The starting design is a nanobody (VHH) set against a nuclear transport factor 2 family protein from Mycobacteriales. Structures and binding outcomes alike are computed here, not measured. Residues are numbered sequentially along each chain, not by an antibody scheme.

Target: MTSTDSPRVAVARAYLESLISHEPSAVRLTADAMRFENGERLGSSGPEILESLATGEQYKPLREIRDLRWHEWDSNVVARYLLDLETPEAVIATIRITEHFLIPDDAIAAITVVFEPFDGSGD

Starting design: QVQLQESGGGLVEAGGSLRLSCLGSGLISSLLVTGWFRQAPGKEREFVASIESGSGRTNYADSVKGRFTISRDNAKNTVYLQMSSLKPEDTAVYYCAGLLRITEWVWGQGTQVTVSS

Structure prediction before any mutation:
Amino acid sequence: MTSTDSPRVAVARAYLESLISHEPSAVRLTADAMRFENGERLGSSGPEILESLATGEQYKPLREIRDLRWHEWDSNVVARYLLDLETPEAVIATIRITEHFLIPDDAIAAITVVFEPFDGSGD
Amino acid sequence: QVQLQESGGGLVEAGGSLRLSCLGSGLISSLLVTGWFRQAPGKEREFVASIESGSGRTNYADSVKGRFTISRDNAKNTVYLQMSSLKPEDTAVYYCAGLLRITEWVWGQGTQVTVSS
Repeated sequence: MTSTDSPRVAVARAYLESLISHEPSAVRLTADAMRFENGERLGSSGPEILESLATGEQYKPLREIRDLRWHEWDSNVVARYLLDLETPEAVIATIRITEHFLIPDDAIAAITVVFEPFDGSGD
Repeated sequence: QVQLQESGGGLVEAGGSLRLSCLGSGLISSLLVTGWFRQAPGKEREFVASIESGSGRTNYADSVKGRFTISRDNAKNTVYLQMSSLKPEDTAVYYCAGLLRITEWVWGQGTQVTVSS
């Protein structure tokens, strides 16, 4: 089936898929890519961000991305989704994520993540 | 920064009840989820219960379902764990914890619960 993603959405989707798979070989980041979480700089190069996607302990409890929606304008891609956090024994929480990707060309130059408690309402 | 402090632990007879409290120094509502974990001697820390800040949805480990209830009082900036029908195997240090970021937890110091047979 032919994908309906735009080129930039496809780039951002590969990043999101790697959060769960921990296999970032399809992820395209610029050499000087930056990552922010709630206003704090947490990643300062493409290679550093790729390494964290592959081996980072922080991503182990991430189980599933649900209700994924995209918004795109110019070089910006925003994903809004639900993220389930689990241990092997139990679901702990569901978190609402808004994640912005700056993609000036064909690779991610910046990632900004904001998250909030999920209140049970659909969006 | 949110800091968490547990209270309410102690010695209780099997079949008894105990309520643990988790008081925040900053707003607990700023945490994505707040919950309780426990660690018995020689065992790994295990999940007990959680309450999500937005929805108030609660989750429980299978071993405590029907016996423990987590609740929240935002006016008192406190999360509670009501424990009932306690068993000797519930003996552990109970930790309050809250999720600050997707991958960052803040932890309390722990409170001892001992259930005598």

The binder's CDR2 hydrogen-bonds along the target strand containing Ile92 and Thr94, and to the backbone of Phe118. In CDR1, Leu32 lies against target Ile95 and Phe115 through Pro117. In CDR3, Arg101 forms a salt bridge with target Glu40, while Ile102 nestles among target Leu62, Leu83, Leu85 and Phe115. Each mutant is compared with the baseline, the best design so far, and changes always name binder residues.

The binder bearing methionine in place of Leu100 is predicted to engage the target about as tightly as the baseline does. This CDR3 leucine has no steady target contact to lose, though the mutant's own placement is uncertain. The baseline stays.

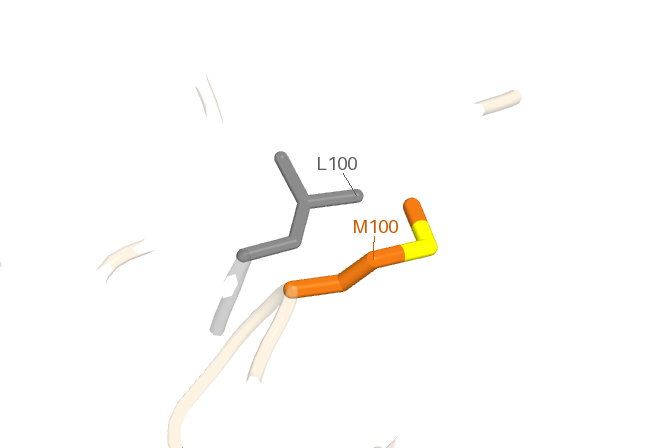
Methionine in place of Leu100, with no target residue near enough to draw; close-ups show old side chains gray, new ones orange and target residues blue. Here and below, any dashes link polar atoms that lie close in one sampled model; the description keeps to bonds found in a majority of the models.

Modeling suggests that, with valine in place of Ile102, the binder roughly retains its affinity. A slightly shorter nonpolar side chain may still suit the target's hydrophobic patch, but the pose is too uncertain to tell. Isoleucine stays.

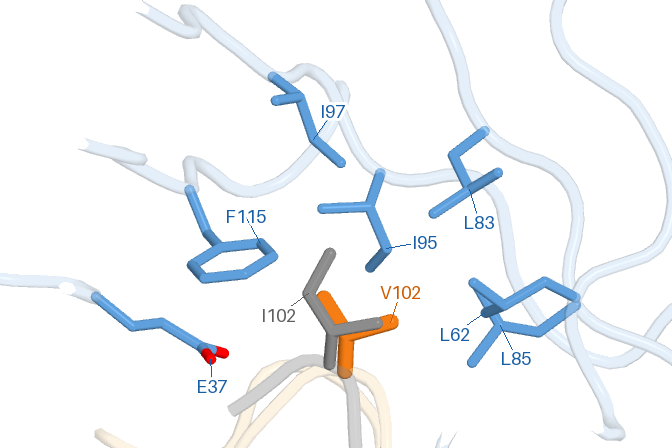
Valine in place of Ile102, with target Leu62, Leu83, Leu85 and Phe115.

The thing to know about histidine in place of Ile102 is that it weakens the predicted interaction. A polar ring replaces a hydrocarbon that fits among target leucines in this baseline. No reliable pose emerges to show how the ring sits.

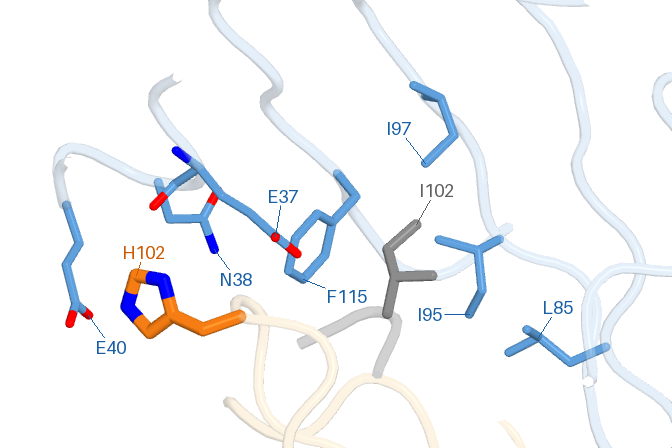
Histidine in place of Ile102, overlaid on the earlier pose, near target Glu37, Leu85 and Phe115.

All told, the mutant with glutamate in place of Arg57 is expected to bind more weakly. The CDR2 arginine hydrogen-bonds to target Thr94. Glutamate cannot donate that bond and brings negative charge toward an acidic target, a plausible cause, although the mutant's position is unresolved.

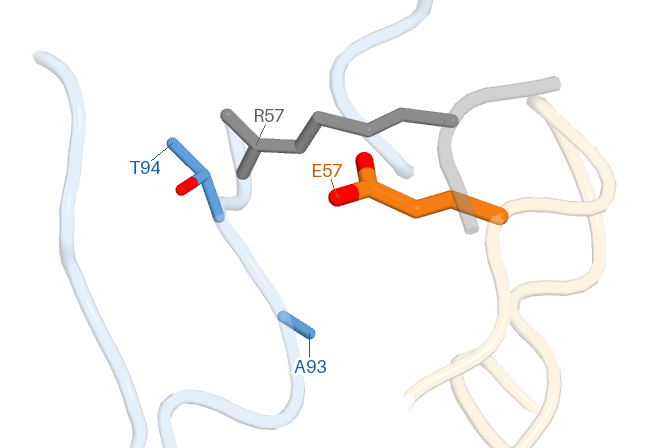
Glutamate in place of Arg57, beside target Ala93 and Thr94.

When phenylalanine in place of Leu99 is modeled, the complex is stabilized. The CDR3 leucine only grazes target Leu85 and Ile95, whereas the ring rests against both and reaches Phe115, probably filling spare hydrophobic space. Binder Ile102 also gains target Tyr59, and binder Thr103 gains Leu42 and a backbone hydrogen bond to Glu37. This mutant becomes the baseline.

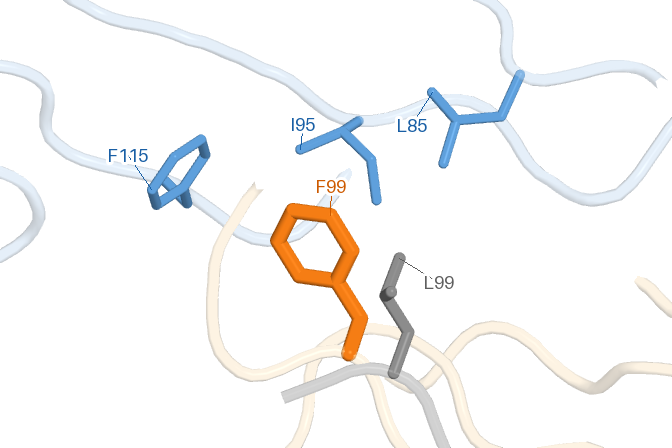
Phenylalanine in place of Leu99, with target Leu85, Ile95 and Phe115.

The binder bearing threonine in place of Ser55 is predicted to engage the target less tightly. Contact with target Asp119 survives, but the backbone-to-backbone hydrogen bond with Phe118 goes, perhaps because the branched side chain shifts CDR2. Framework Glu46 also comes near the like-charged target Glu89.

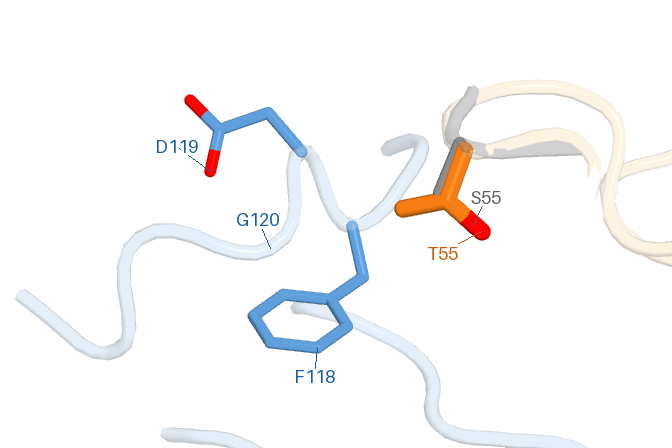
Threonine in place of Ser55, beside target Phe118, Asp119 and Gly120.

Modeling suggests that, with phenylalanine in place of Val33, the binder gains affinity. Valine reaches only target Ala93, while the ring adds Leu85 and Ile92, likely burying more nonpolar surface. Binder Arg101 gains a salt bridge to target Glu37, though binder Ile102 loses a backbone hydrogen bond to that residue. The change joins the baseline.

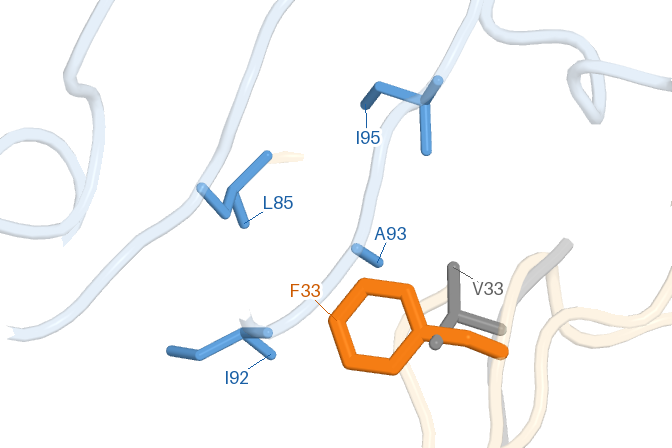
Phenylalanine in place of Val33, with target Leu85, Ile92, Ala93 and Ile95.

Restoring leucine in place of Phe99 weakens the predicted interaction. Leucine again only brushes target Leu85 and Ile95 and misses Phe115. Despite new contacts elsewhere, binder Phe33 loses target Leu85 and binder Thr103 loses its backbone bond to Glu37. The ring at 99 seems to support its neighbors, and it stays.

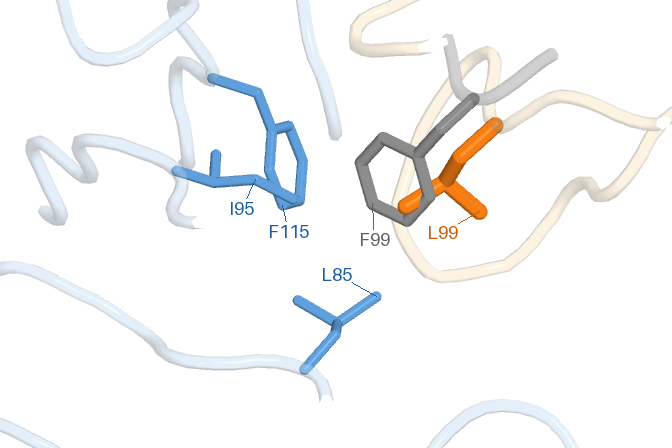
Leucine in place of Phe99, with target Leu85, Ile95 and Phe115.

All told, the mutant with tyrosine in place of Leu32 is expected to bind more weakly. Tyrosine keeps all of leucine's partners and adds hydrogen bonds to target Asn38 and the Phe115 backbone. The contacts do not explain the loss.

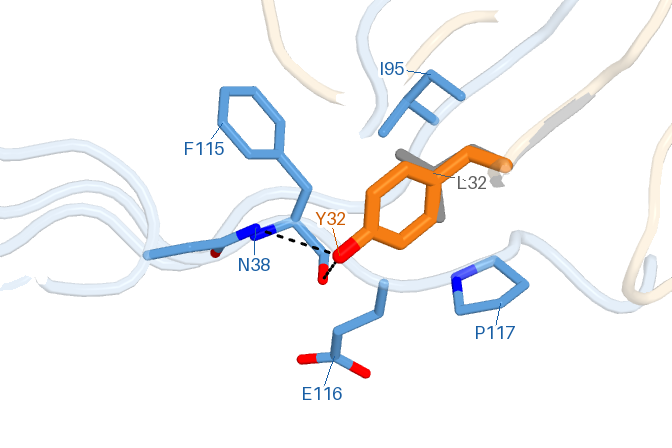
Tyrosine in place of Leu32, with target Asn38, Ile95, Phe115 and Pro117.

When leucine in place of Phe33 is modeled, the complex is greatly destabilized, and the binder has no dependable placement. The ring spans target Leu85, Ile92 and Ala93. Since valine also does worse here, nonpolar character alone appears insufficient without a broad, flat side chain.

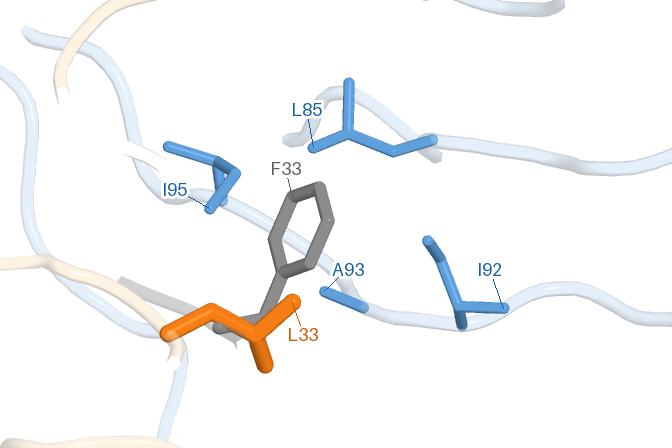
Leucine in place of Phe33, with target Leu85, Ile92, Ala93 and Ile95.

The binder bearing serine in place of Thr103 is predicted to engage the target more tightly. Serine keeps both the backbone and side-chain hydrogen bonds to target Glu37, but gives up threonine's packing against Glu37 and Leu42, and binder Phe99 slips off target Phe115. The gain is not evident from these contacts, though shedding the methyl may ease the bonding geometry. Serine enters the baseline.

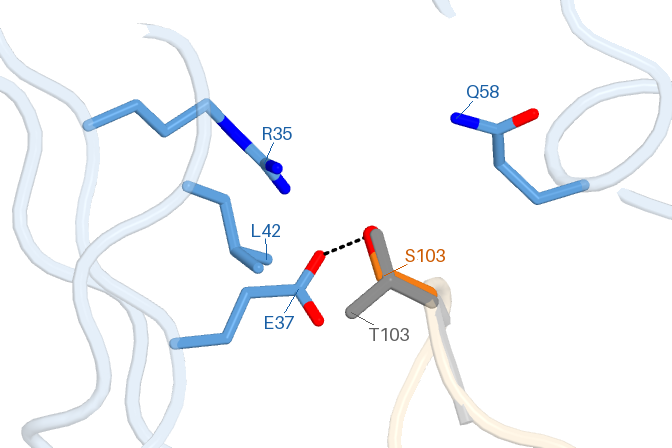
Serine in place of Thr103, with target Arg35, Glu37, Leu42 and Gln58.

Modeling suggests that, with asparagine in place of Ile102, the binder loses much of its affinity. Isoleucine now lies against target Gln58, Tyr59, Leu62 and Phe115, whereas asparagine merely skims Glu37, Asn38 and Glu40. Binder Arg101 also loses its salt bridge to target Glu37. A side chain that is both small and polar probably cannot hold this largely nonpolar site.

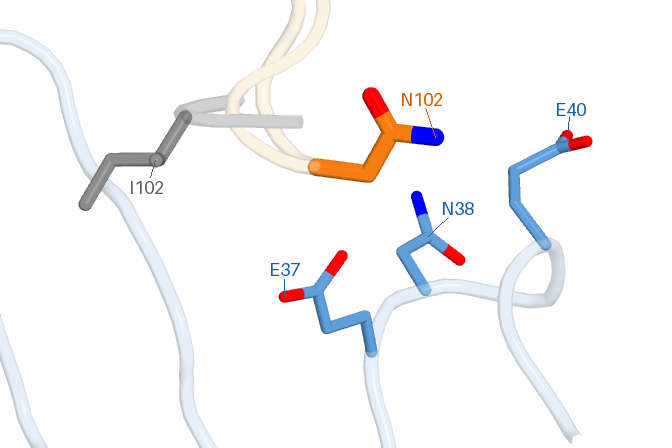
Asparagine in place of Ile102, with the old binder overlaid on the new pose, near target Glu37, Asn38 and Glu40.

The thing to know about methionine in place of Trp105 is that it sharply weakens the predicted interaction and leaves the pose undetermined. In the baseline, tryptophan makes only glancing contact with target Leu85, too little to explain the loss. It may instead brace CDR3.

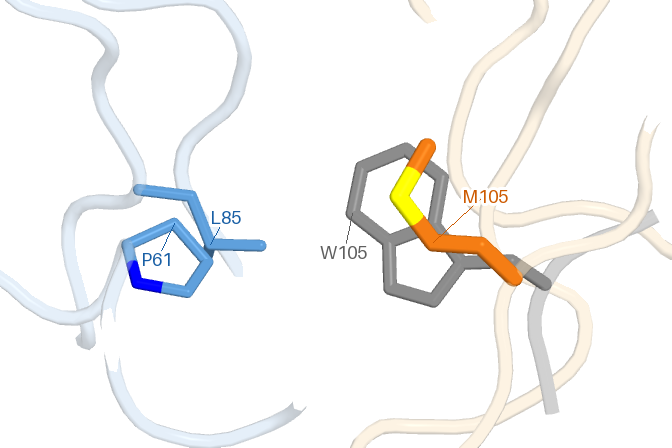
Methionine in place of Trp105, near target Pro61 and Leu85.

All told, tyrosine in place of Leu32, now alongside Ser103, gives a mutant expected to bind far more weakly. It hydrogen-bonds to the target Phe115 backbone again, but loses leucine's contact with Ile95 and makes no bond to Asn38. The larger ring may sit poorly here.

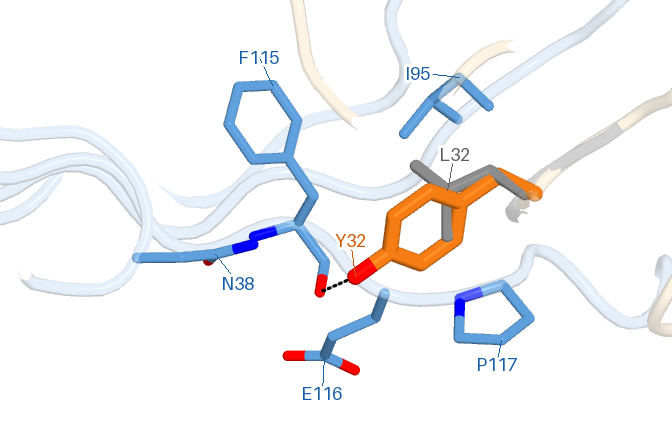
Tyrosine in place of Leu32, with target Asn38, Ile95, Phe115 and Glu116.

When phenylalanine in place of Leu32 is modeled, the complex is strongly destabilized. The ring touches the same target residues as leucine, so the contacts offer no explanation. Since both aromatics fare poorly, ring shape or bulk is a likelier cause than tyrosine's hydroxyl.

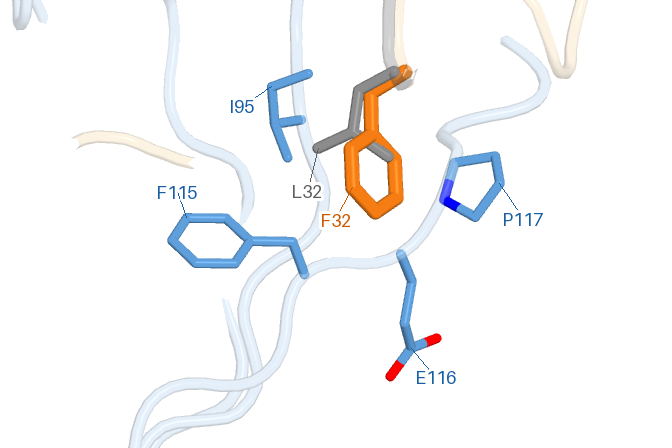
Phenylalanine in place of Leu32, with target Ile95, Phe115, Glu116 and Pro117.

The binder bearing histidine in place of Ile102, now alongside Phe33, Phe99 and Ser103, is predicted to engage the target more tightly. Histidine keeps isoleucine's contacts with target Gln58, Tyr59, Leu62 and Phe115, and binder Phe99 regains target Phe115. The same change was unfavorable in the starting design, where position 102 faced Leu83 and Leu85 rather than Gln58 and Tyr59. These more polar, aromatic surroundings may suit the ring better, though no single earlier change can be credited. Histidine is carried forward.

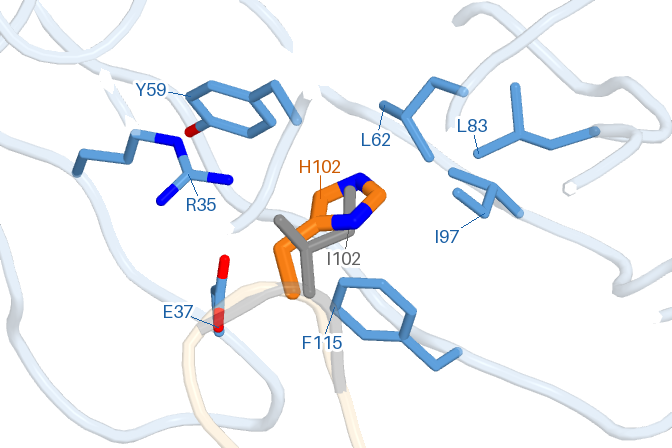
Histidine in place of Ile102, with target Tyr59, Leu62, Leu83 and Phe115.

Modeling suggests that, with glutamine in place of Ser55, the binder loses affinity. Glutamine touches target Asp119 and hydrogen-bonds to its backbone, but, like threonine, forfeits the main-chain bond with Phe118. That bond seems to need a small side chain here.

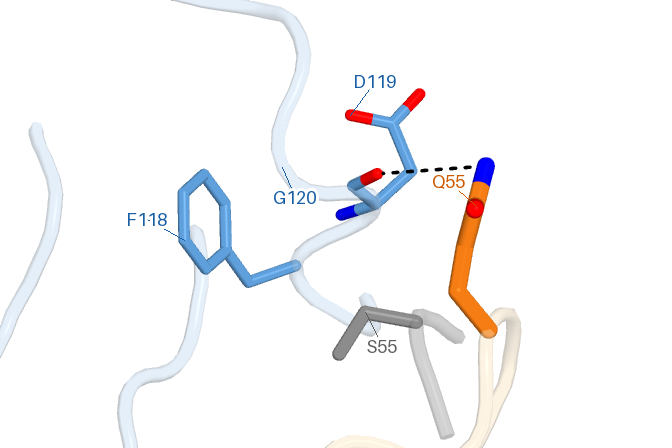
Glutamine in place of Ser55, beside target Phe118, Asp119 and Gly120.

Aspartate in place of Asn59 greatly weakens the predicted interaction, and no trustworthy pose results. The CDR2 asparagine lies against target Val91 and Ile92 and hydrogen-bonds to the Ile92 backbone. Aspartate has a similar shape but lacks the amide donor, and probably puts an unpaired charge against nonpolar residues.

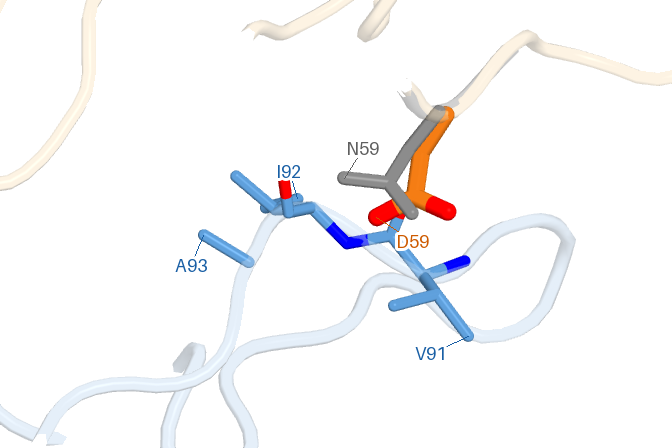
Aspartate in place of Asn59, overlaid on the earlier pose, near target Val91, Ile92 and Ala93.

The best design overall carries Phe33, Phe99, His102 and Ser103. It is predicted to bind far better than the starting design, and its interface is modeled with confidence.

Final design: QVQLQESGGGLVEAGGSLRLSCLGSGLISSLLFTGWFRQAPGKEREFVASIESGSGRTNYADSVKGRFTISRDNAKNTVYLQMSSLKPEDTAVYYCAGFLRHSEWVWGQGTQVTVSS

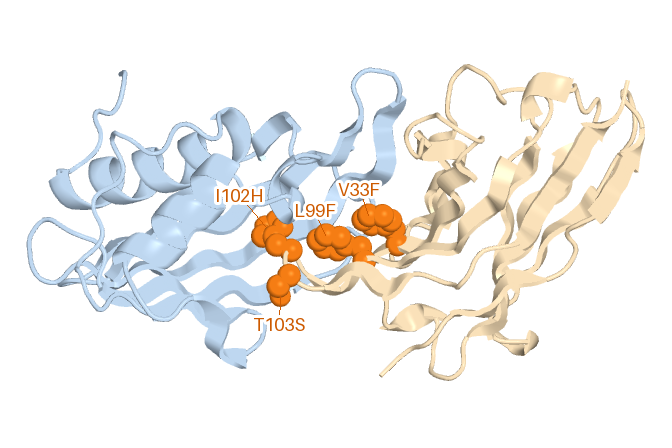
The final complex, with the target pale blue, the binder pale orange and side chains that differ from the start as orange spheres.

Against this target, the predictions favor phenylalanines at binder positions 33 and 99, covering the hydrophobic face formed by target Leu85, Ile92, Ile95 and Phe115, with leucine at 32 beside them. With those rings and Ser103 present, they favor histidine at 102 against target Tyr59 and Leu62. Along the acidic edge, binder Ser103 hydrogen-bonds to target Glu37 and binder Arg101 pairs with Glu40. CDR2 does best keeping its hydrogen bonds: small Ser55 to target Phe118, Asn59 to Ile92, and Arg57 to Thr94, with a salt bridge to Asp123 as well.

The predictions disfavor aromatics at 32, smaller aliphatic residues at 33 or 99, larger residues at 55, acids at 57 or 59, asparagine at 102 and methionine in place of Trp105. They also show that extra hydrogen bonds need not help, and that a change can fare differently once its neighbors have changed.